Scientist: A phenylalanine sits on one strand of this site, with isoleucines and charged residues nearby. The target is a VOC family protein from Chloroflexota.

Target sequence: MNHLRGLTIATINMRQMVRFYNAVFDARLKATASIGGQQFYGGAIGALELTLCPNEIAGVAAQQNRQQLRFEVSDIERVMGRGLACHGSEVNPIDEYAGAKVASLADPDGNTIEFVQLLP

The starting minibinder is: SEVKKQIEELRKFIKELQEEREKIKDPENKLKVRIVLLILKYIIRILKKSPKFTEKQKKFIKDAIKYIEELDKSINSETLKELIEVLKKIAD

Structure prediction before any mutation:
Amino acid sequence: MNHLRGLTIATINMRQMVRFYNAVFDARLKATASIGGQQFYGGAIGALELTLCPNEIAGVAAQQNRQQLRFEVSDIERVMGRGLACHGSEVNPIDEYAGAKVASLADPDGNTIEFVQLLP
Amino acid sequence: SEVKKQIEELRKFIKELQEEREKIKDPENKLKVRIVLLILKYIIRILKKSPKFTEKQKKFIKDAIKYIEELDKSINSETLKELIEVLKKIAD
């Protein structure tokens, strides 16, 4: 069985992205390095190691990702509210189907993220 | 070529540091080694595009060397010591 060990997110809006991921994912991102005016942040989403890296250093030319995270949450209303308060924007409002609430946000860089709350 | 040899050497350091990182218990140092790995991959990408660094890129590499030197005070790694010397030559 394979496990996801870590995620590097490239960004052009470091300050806003750090605030968003801390608010939405409780990532506890903190400054890990400042090298040549480029800032790096490290934290975690649960057991998943998280690094925010400037686009140039990560080798990313695009302003948004080509992958979309899907994240299971216990309180989707709270997560959506925190994201909107911290530089995120709504992509899809909360809707219900197949025993779950589903919604999506864009982070400050425009990366879309889906949230799923499983219903009892 | 000299650039090709530099890239191969940096790839060797990446492999060694990835293995060493798995043994690091301190989360802060573990994340700092992750930053070093990202920096090395960036340097390889620059070398593949051009054998000569811009002055901004040279300054970045020199700042990266200082970061790695500070990290080595914490983890005392022969791999980091060797890497520092290689990066000094590359930035010359």
């Amino acid at each position: 069985m394979n496990h996801l060990r870590g995620l590097t997110i490239a960004t052009i809006n470091m300050r806003q992205m750090v605030r968003f991921y801390n608010a939405v994912f409780d990532a506890r991102l903190k400054a890990t390095a400042s090298i040549g005016g480029q800032q790096f942040y490290g934290g975690a989403i649960g057991a998943l190691e998280l690094t925010l890296c400037p686009n140039e250093i990560a080798g990313v030319a695009a302003q948004q990702n080509r992958q979309q995270l899907r994240f299971e949450v216990s309180d989707i209303e709270r997560v959506m509210g925190r994201g909107l308060a911290c530089h995120g924007s709504e992509v899809n409002p909360i809707d219900e189907y197949a025993g779950a609430k589903v919604a999506s946000l864009a982070d400050p860089d425009g990366n879309t993220i889906e949230f799923v709350q499983l219903l009892p | 070529s000299e650039v090709k040899k530099q890239i191969e050497e940096l790839r060797k350091f990446i492999k060694e540091l990835q293995e060493e990182r798995e043994k690091i218990k301190d989360p802060e140092n573990k994340l700092k080694v992750r930053i070093v790995l990202l920096i090395l991959k960036y340097i390889i990408r620059i070398l593949k595009k051009s054998p000569k660094f811009t002055e901004k890129q040279k300054k970045f590499i020199k700042d990266a060397i200082k970061y790695i030197e500070e990290l080595d005070k914490s983890i005392n790694s022969e791999t980091l010591k060797e890497l520092i010397e290689v990066l000094k030559k590359i930035a010359d």

How do they meet?

Colleague: The binder's second and third helices cover the target's Ile35, Phe40 and Ile57, while its first helix reaches the target's Arg5 and Glu49. All structures here are computed, and every effect on binding is a model's judgment of the interface rather than a measurement. Each trial alters the template, the best design so far.

Scientist: The first change is Y42M. The binder's Tyr42 hydrogen-bonds to the target's Glu56 and lies against it and Ile57.

Colleague: Predicted affinity falls. Methionine keeps only the Ile57 contact, and the binder's Asp63 loses its hydrogen bond to the backbone of target Gly36. Tyrosine probably fits better because it offers both a broad ring and a hydroxyl.

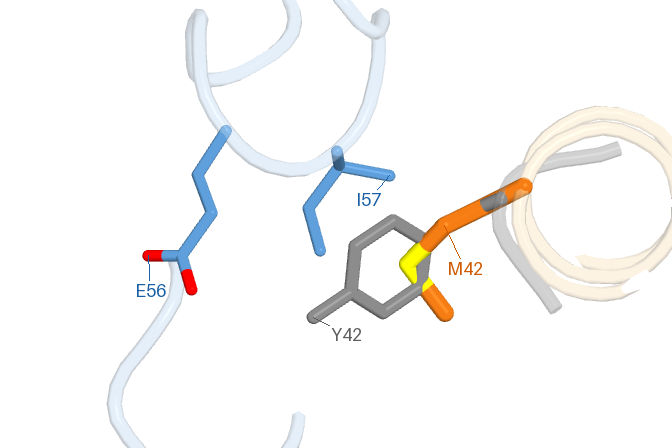
Y42M beside target Glu56 and Ile57, with the old side chain gray, the new one orange and the target's residues blue. The close-ups each come from a single predicted structure, whose polar contacts are dashed; the text counts only contacts that most of the models share.

Scientist: What about R21Q/P27L? Binder Arg21 forms a salt bridge with target Glu49, while Pro27, early in the second helix, has no regular partner.

Colleague: The pair is expected to help, and becomes the template. Gln21 gives up the bridge, Leu27 grazes Glu49, and binder Lys30 now sits near target Arg5, a like charge. These contacts hardly explain the gain. Replacing proline may steady the helix, but neither change is tested alone.

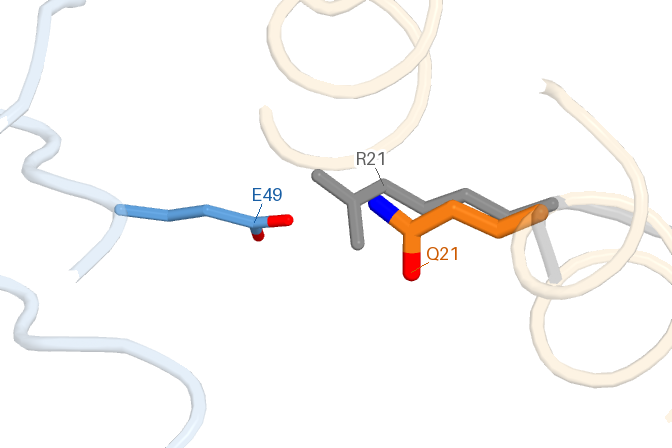
R21Q with target Glu49.

Scientist: Next is L27Y/F60Q. Leu27 has that light touch on Glu49, and Phe60, on the third helix, rests against the target's Ile35, Gln38 and Ile57.

Colleague: That is predicted to destabilize the complex. Tyr27 hydrogen-bonds to the target's Gly43 backbone, and Gln60 to its Gln38 and Glu56, but position 60 leaves Ile57. The new polar bonds may not repay the lost hydrophobic cover.

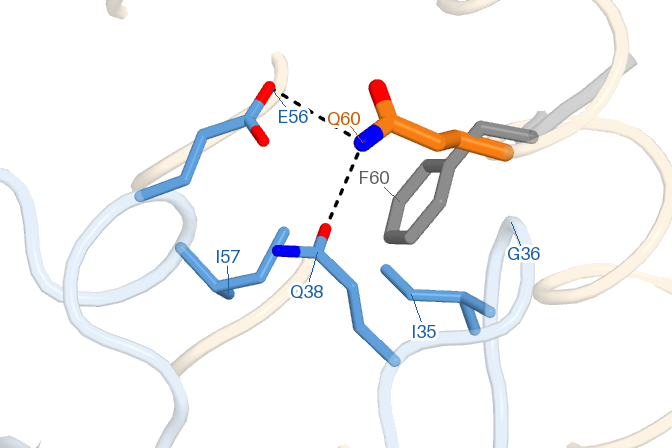
F60Q among target Ile35, Gln38, Glu56 and Ile57.

Scientist: And K32T, where the binder's Lys32 just brushes the target's Thr32?

Colleague: It is expected to hurt. The new threonine makes no lasting contact. So small a loss explains little; perhaps threonine, which branches close to the backbone, suits the helix less well.

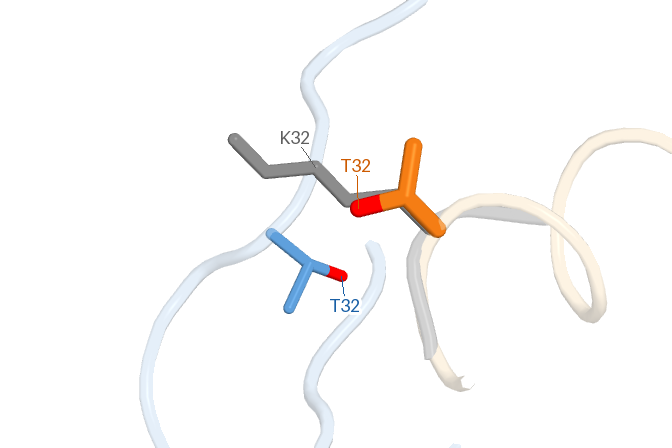
The binder's K32T near the target's Thr32.

Scientist: Take I35F/Y42F/F60I. The binder's Ile35 touches target Phe40, Tyr42 holds Glu56 and Ile57, and Phe60 covers the target's Ile35, Gln38 and Ile57.

Colleague: Predicted affinity falls sharply. Phe35 spreads across the target's Thr32, Ala33, Ile35 and Phe40, but Phe42 cannot hydrogen-bond to Glu56, and Ile60 retains only target Ile35. Those losses, or crowding by the new ring at 35, could be responsible.

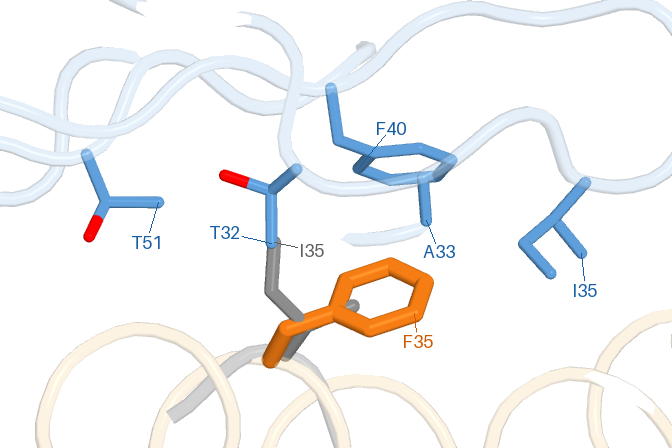
The binder's I35F against the target's Thr32, Ala33, Ile35 and Phe40.

Scientist: How does K32L/D63L fare? Lys32 skims target Thr32, while Asp63 lies against target Ile35 and Gly36 and hydrogen-bonds to the glycine's backbone.

Colleague: It is expected to hurt. Leu32 settles against Thr32, but Leu63 only grazes the aspartate's partners, and binder Tyr67 loses its bond to the Thr32 backbone. An exposed loop backbone probably prefers a polar partner to leucine.

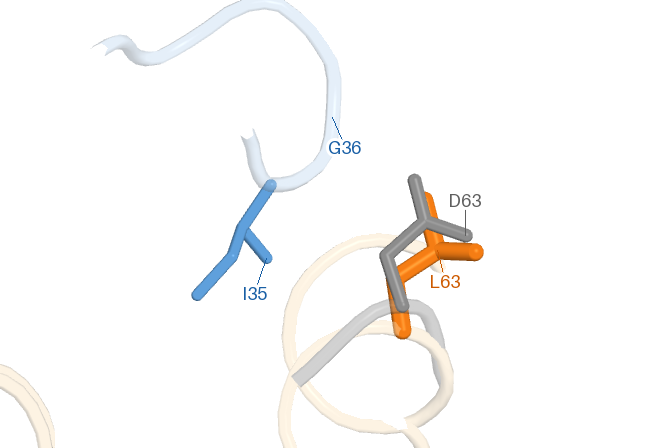
D63L beside target Ile35 and Gly36.

Scientist: Then L38M/I39F/F60L. Binder Leu38 sits against target Thr8 and Cys53, Ile39 against target Ile35, and Phe60 against that isoleucine, Gln38 and Ile57.

Colleague: The set is predicted to destabilize the complex severely. No reliable binding arrangement emerges, so there are no new contacts to read. All the replacements are hydrophobic, which suggests that shape matters here too.

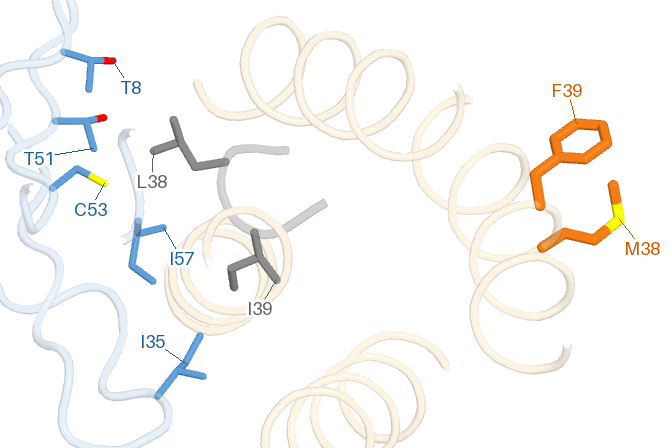
L38M and I39F laid onto the template's pose, near target Thr8, Ile35, Cys53 and Ile57.

Scientist: What of R34Y/I35T/A64Q? The binder's Arg34 lightly touches target Thr51, its Ile35 meets Phe40, and its Ala64 brushes the target's Ile35.

Colleague: Predicted affinity falls steeply. Tyr34 hydrogen-bonds to target Thr8 and Thr35 to target Thr32, while Gln64 stays marginal. Meanwhile Leu38 slips off Thr8, and Ile39 off target Ile35. A hydroxyl beside the Phe40 ring may be costly, or the tyrosine may displace its neighbors.

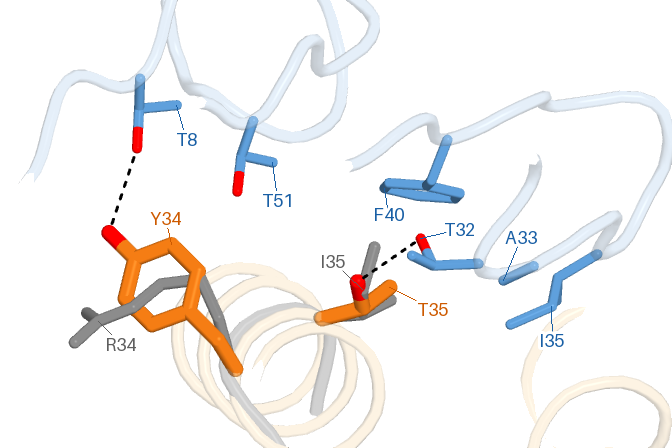
The binder's I35T and R34Y near target Thr8, Thr32, Phe40 and Thr51.

Scientist: Consider L38K/I39A. Leu38 covers the target's Thr8 and Cys53, and Ile39 its Ile35.

Colleague: That is expected to hurt. Lys38 hydrogen-bonds to Thr8 but leaves Cys53, and Ala39 no longer reaches the target. Placing a charge on this uncharged surface while shrinking its neighbor probably weakens the packing.

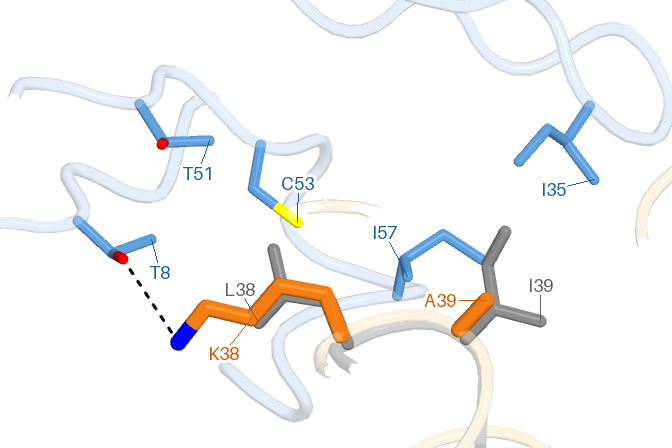
L38K and I39A facing target Thr8, Ile35 and Cys53.

Scientist: And I35A/L38I/F60W? The binder's Ile35 meets Phe40, Leu38 meets Thr8 and Cys53, and Phe60 meets the target's Ile35, Gln38 and Ile57.

Colleague: Predicted affinity is about level, so the template stays. Ala35 and Ile38 both touch Phe40, and Trp60 spans the target's Ile35, Gly36, Glu56 and Ile57. Tyr42 loses Glu56, so that bond appears dispensable in this setting, perhaps offset by the larger ring at 60.

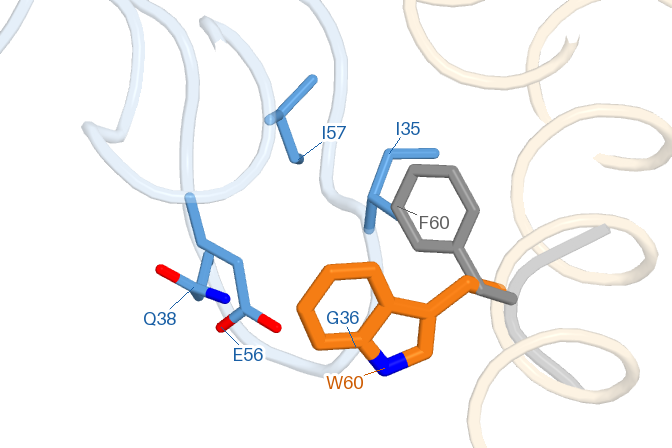
F60W among target Ile35, Gly36, Glu56 and Ile57.

Scientist: Now E22L/D63K. Glu22, on the first helix, forms a salt bridge with target Arg5, and Asp63 binds the Gly36 backbone beside target Ile35.

Colleague: This is expected to hurt badly, and the binder's placement becomes uncertain. Leucine cannot pair with arginine, and lysine cannot accept a hydrogen bond as aspartate does. Losing polar anchors on both sides of the site is a plausible cause.

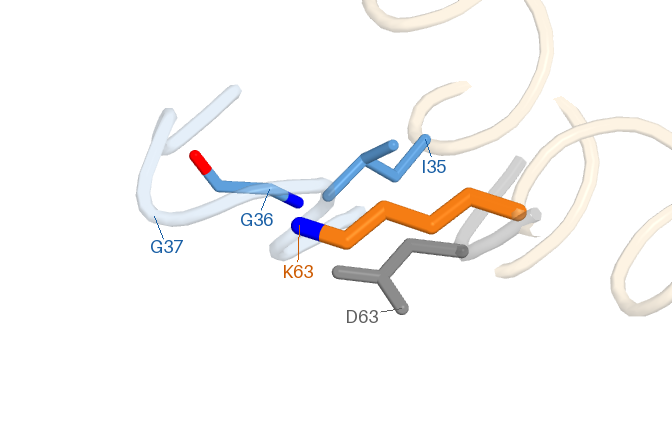
D63K laid onto the template's pose, by target Ile35, Gly36 and Gly37.

Scientist: What does K30R do? Binder Lys30 lies close to the similarly charged target Arg5.

Colleague: It is predicted to stabilize the complex and is carried forward. Arg30 forms a salt bridge with target Glu49, which lost that pairing when Arg21 went. Arginine's reach and broad charged tip probably make this possible, even with Arg5 still nearby.

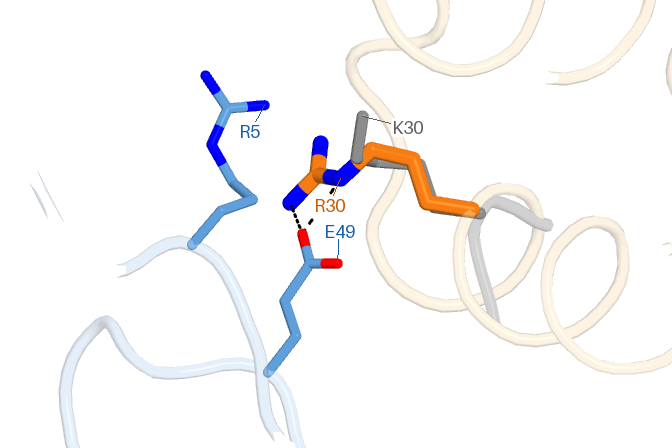
K30R with target Arg5 and Glu49.

Scientist: And D26N? Asp26 lies in a binder loop with no persistent target contact.

Colleague: Predicted affinity is essentially unchanged, and the template keeps aspartate. Asn26 also stays clear of the target, so the charge here seems to matter little.

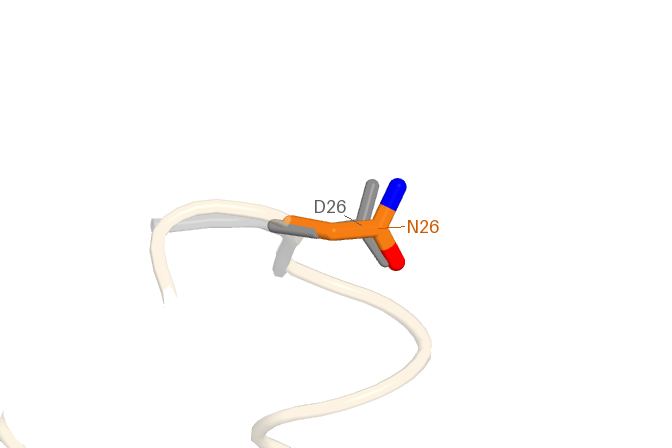
D26N, with no target residue close enough to draw.

Scientist: Next comes R34Q/I35V/Y67F. Arg34 now rests on target Thr51, and binder Ile35 on Thr32, Ala33 and Phe40. Tyr67 covers the target's Ala33 and Ile35 and hydrogen-bonds to its Thr32 backbone.

Colleague: Predicted affinity rises, and this becomes the template. Gln34 skims Thr8 and Thr51, Val35 keeps Phe40, and Phe67 keeps Ala33 and target Ile35 without the hydrogen bond. Slimmer side chains may seat more comfortably against the strands, though no single change can take the credit.

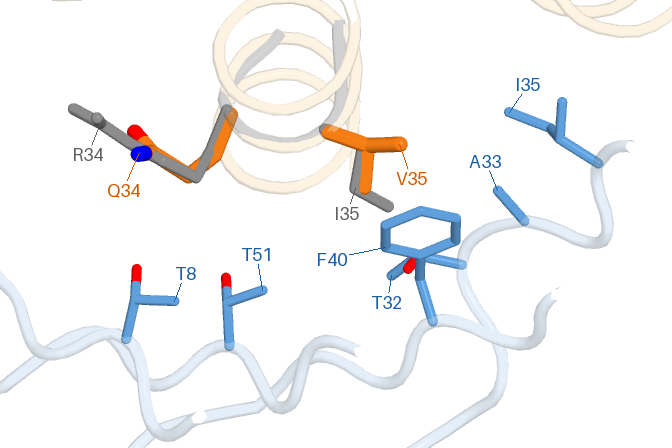
The binder's I35V and R34Q near target Thr8, Phe40 and Thr51.

Scientist: How about F60M alone? Phe60 currently touches the target's Ile35 and Ile57.

Colleague: It is expected to make little difference and is not kept. Met60 touches Gly36 and Ile57, while binder Ile39 gains Phe40 and Ile57. A long, flexible hydrophobic side chain can apparently stand in for the ring as its neighbors adjust.

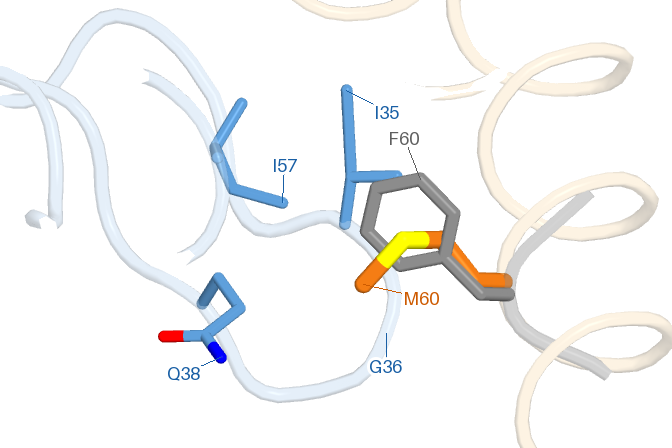
F60M near target Ile35, Gly36 and Ile57.

Scientist: Then Y42I/F60W/F67Y. Tyr42 engages the target's Glu56 and Ile57, Phe60 its Ile35 and Ile57, and Phe67 its Ala33 and Ile35.

Colleague: That is predicted to destabilize the complex greatly, leaving no trustworthy arrangement. Trp60 and Tyr67 were tolerated together earlier, so suspicion falls on Ile42, which lacks tyrosine's reach and hydroxyl. The surrounding residues differ now, however.

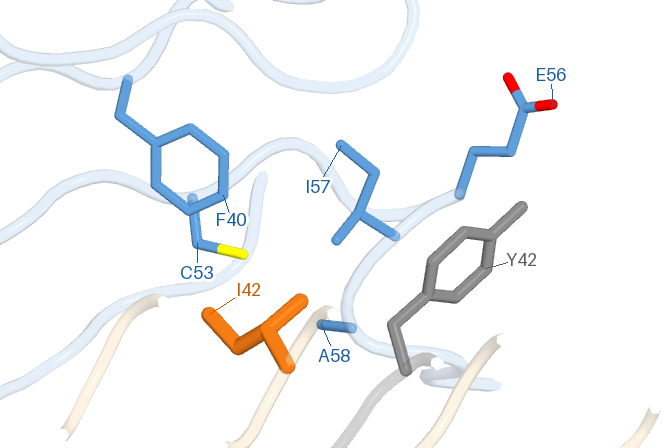
Y42I near target Phe40, Cys53, Glu56 and Ile57.

Scientist: What about K32Q/F60L/F67I? Lys32 grazes target Thr32, while Phe60 and Phe67 share target Ile35 and reach Ile57 and Ala33 respectively.

Colleague: Predicted affinity falls. Gln32 gains a hydrogen bond to the Thr32 backbone, but Leu60 loses Ile57 and Ile67 loses target Ile35. The shorter side chains probably leave those isoleucines too poorly covered.

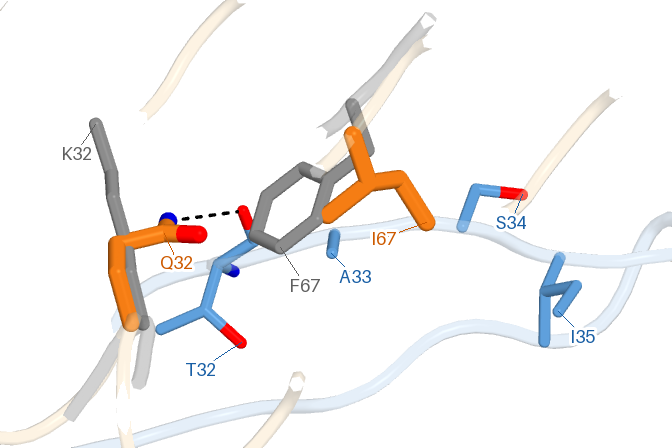
F67I and K32Q beside the target's Thr32, Ala33 and Ile35.

Scientist: Take L31F/I39D/F67M. Binder Leu31 lies over target Gly42, Ile39 against target Ile35, and Phe67 against that isoleucine and Ala33.

Colleague: It is expected to hurt a great deal. Phe31 extends to the target's Thr32, Gly43 and Glu49, and Met67 keeps the old partners. Asp39 only brushes the target's Ile35, Phe40 and Ile57. A charge in that hydrophobic patch is the likeliest problem, though it is not tested alone.

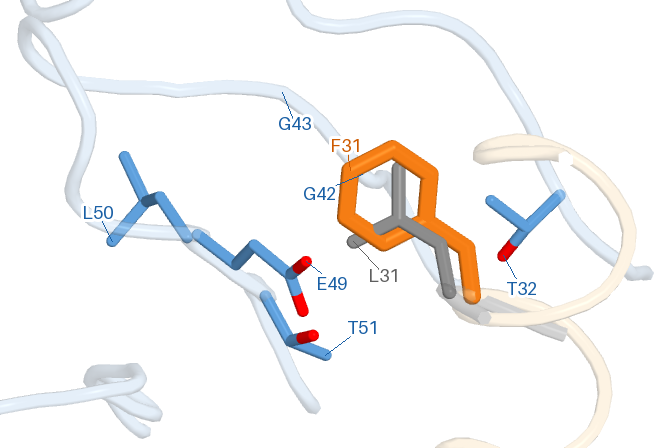
L31F among target Thr32, Gly42, Gly43 and Glu49.

Scientist: And R30H/I39H/Y42L? Arg30 pairs with target Glu49 near Arg5, Ile39 touches target Ile35, and Tyr42 holds Glu56 and Ile57.

Colleague: Predicted affinity falls drastically, with no dependable placement of the binder. Histidine is shorter than arginine and mostly uncharged, it is more polar than isoleucine, and leucine cannot hydrogen-bond to Glu56. Any of these could contribute.

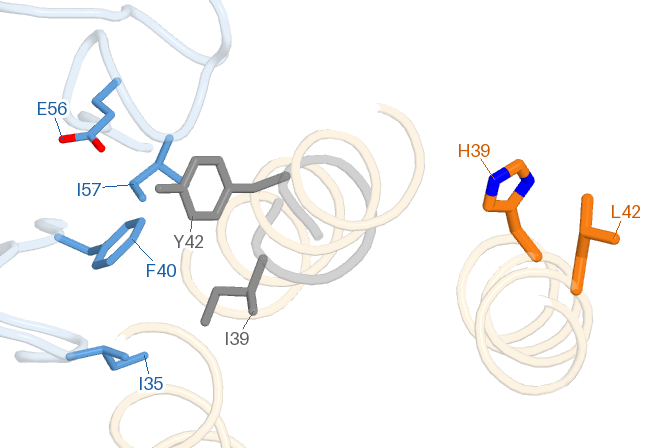
Y42L and I39H laid onto the template's pose, near target Ile35, Phe40, Glu56 and Ile57.

Scientist: Which design is best overall?

Colleague: The one carrying R21Q/P27L/K30R/R34Q/I35V/Y67F. Its predicted affinity is far above that of the start, and its interface is modelled with confidence.

Final sequence: SEVKKQIEELRKFIKELQEEQEKIKDLENRLKVQVVLLILKYIIRILKKSPKFTEKQKKFIKDAIKFIEELDKSINSETLKELIEVLKKIAD

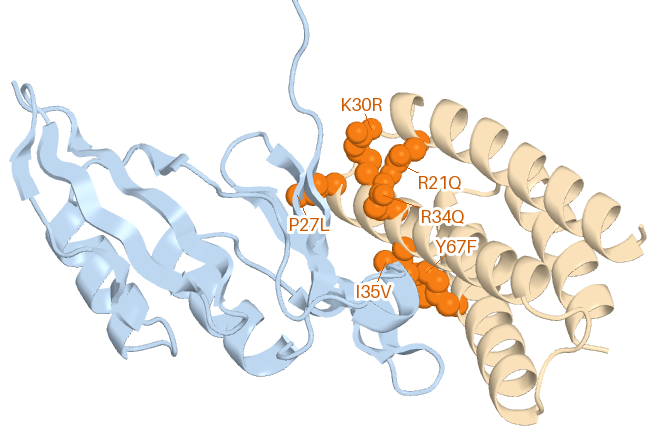
The final complex, with the target pale blue, the binder pale orange and side chains that differ from the start as orange spheres.

Scientist: So what does this target want from a binder?

Colleague: The predictions favor a fitted hydrophobic center. That means a small nonpolar side chain like Val35 against target Phe40, Leu38 over target Thr8 and Cys53, and Leu31 over target Gly42. The binder's Ile39, Phe60 and Phe67 surround target Ile35, with Phe60 also reaching Ile57; methionine serves about equally at 60.

Around the edge, they favor matched polar partners: binder Arg30 for target Glu49, Glu22 for Arg5, Tyr42 for Glu56, Asp63 for the Gly36 backbone and Arg45 for the Ile57 backbone. Arginine at 30 and tyrosine at 42 have the most direct support, since single changes test them.

They disfavor threonine at binder position 32 and methionine at 42. On the weaker evidence of combined changes, avoid charged or polar residues at 35, 38 and 39, shorter branched ones at 42, 60 and 67, and giving up the aspartate at 63. Extra hydrogen bonds gained at the expense of hydrophobic packing are generally not predicted to pay.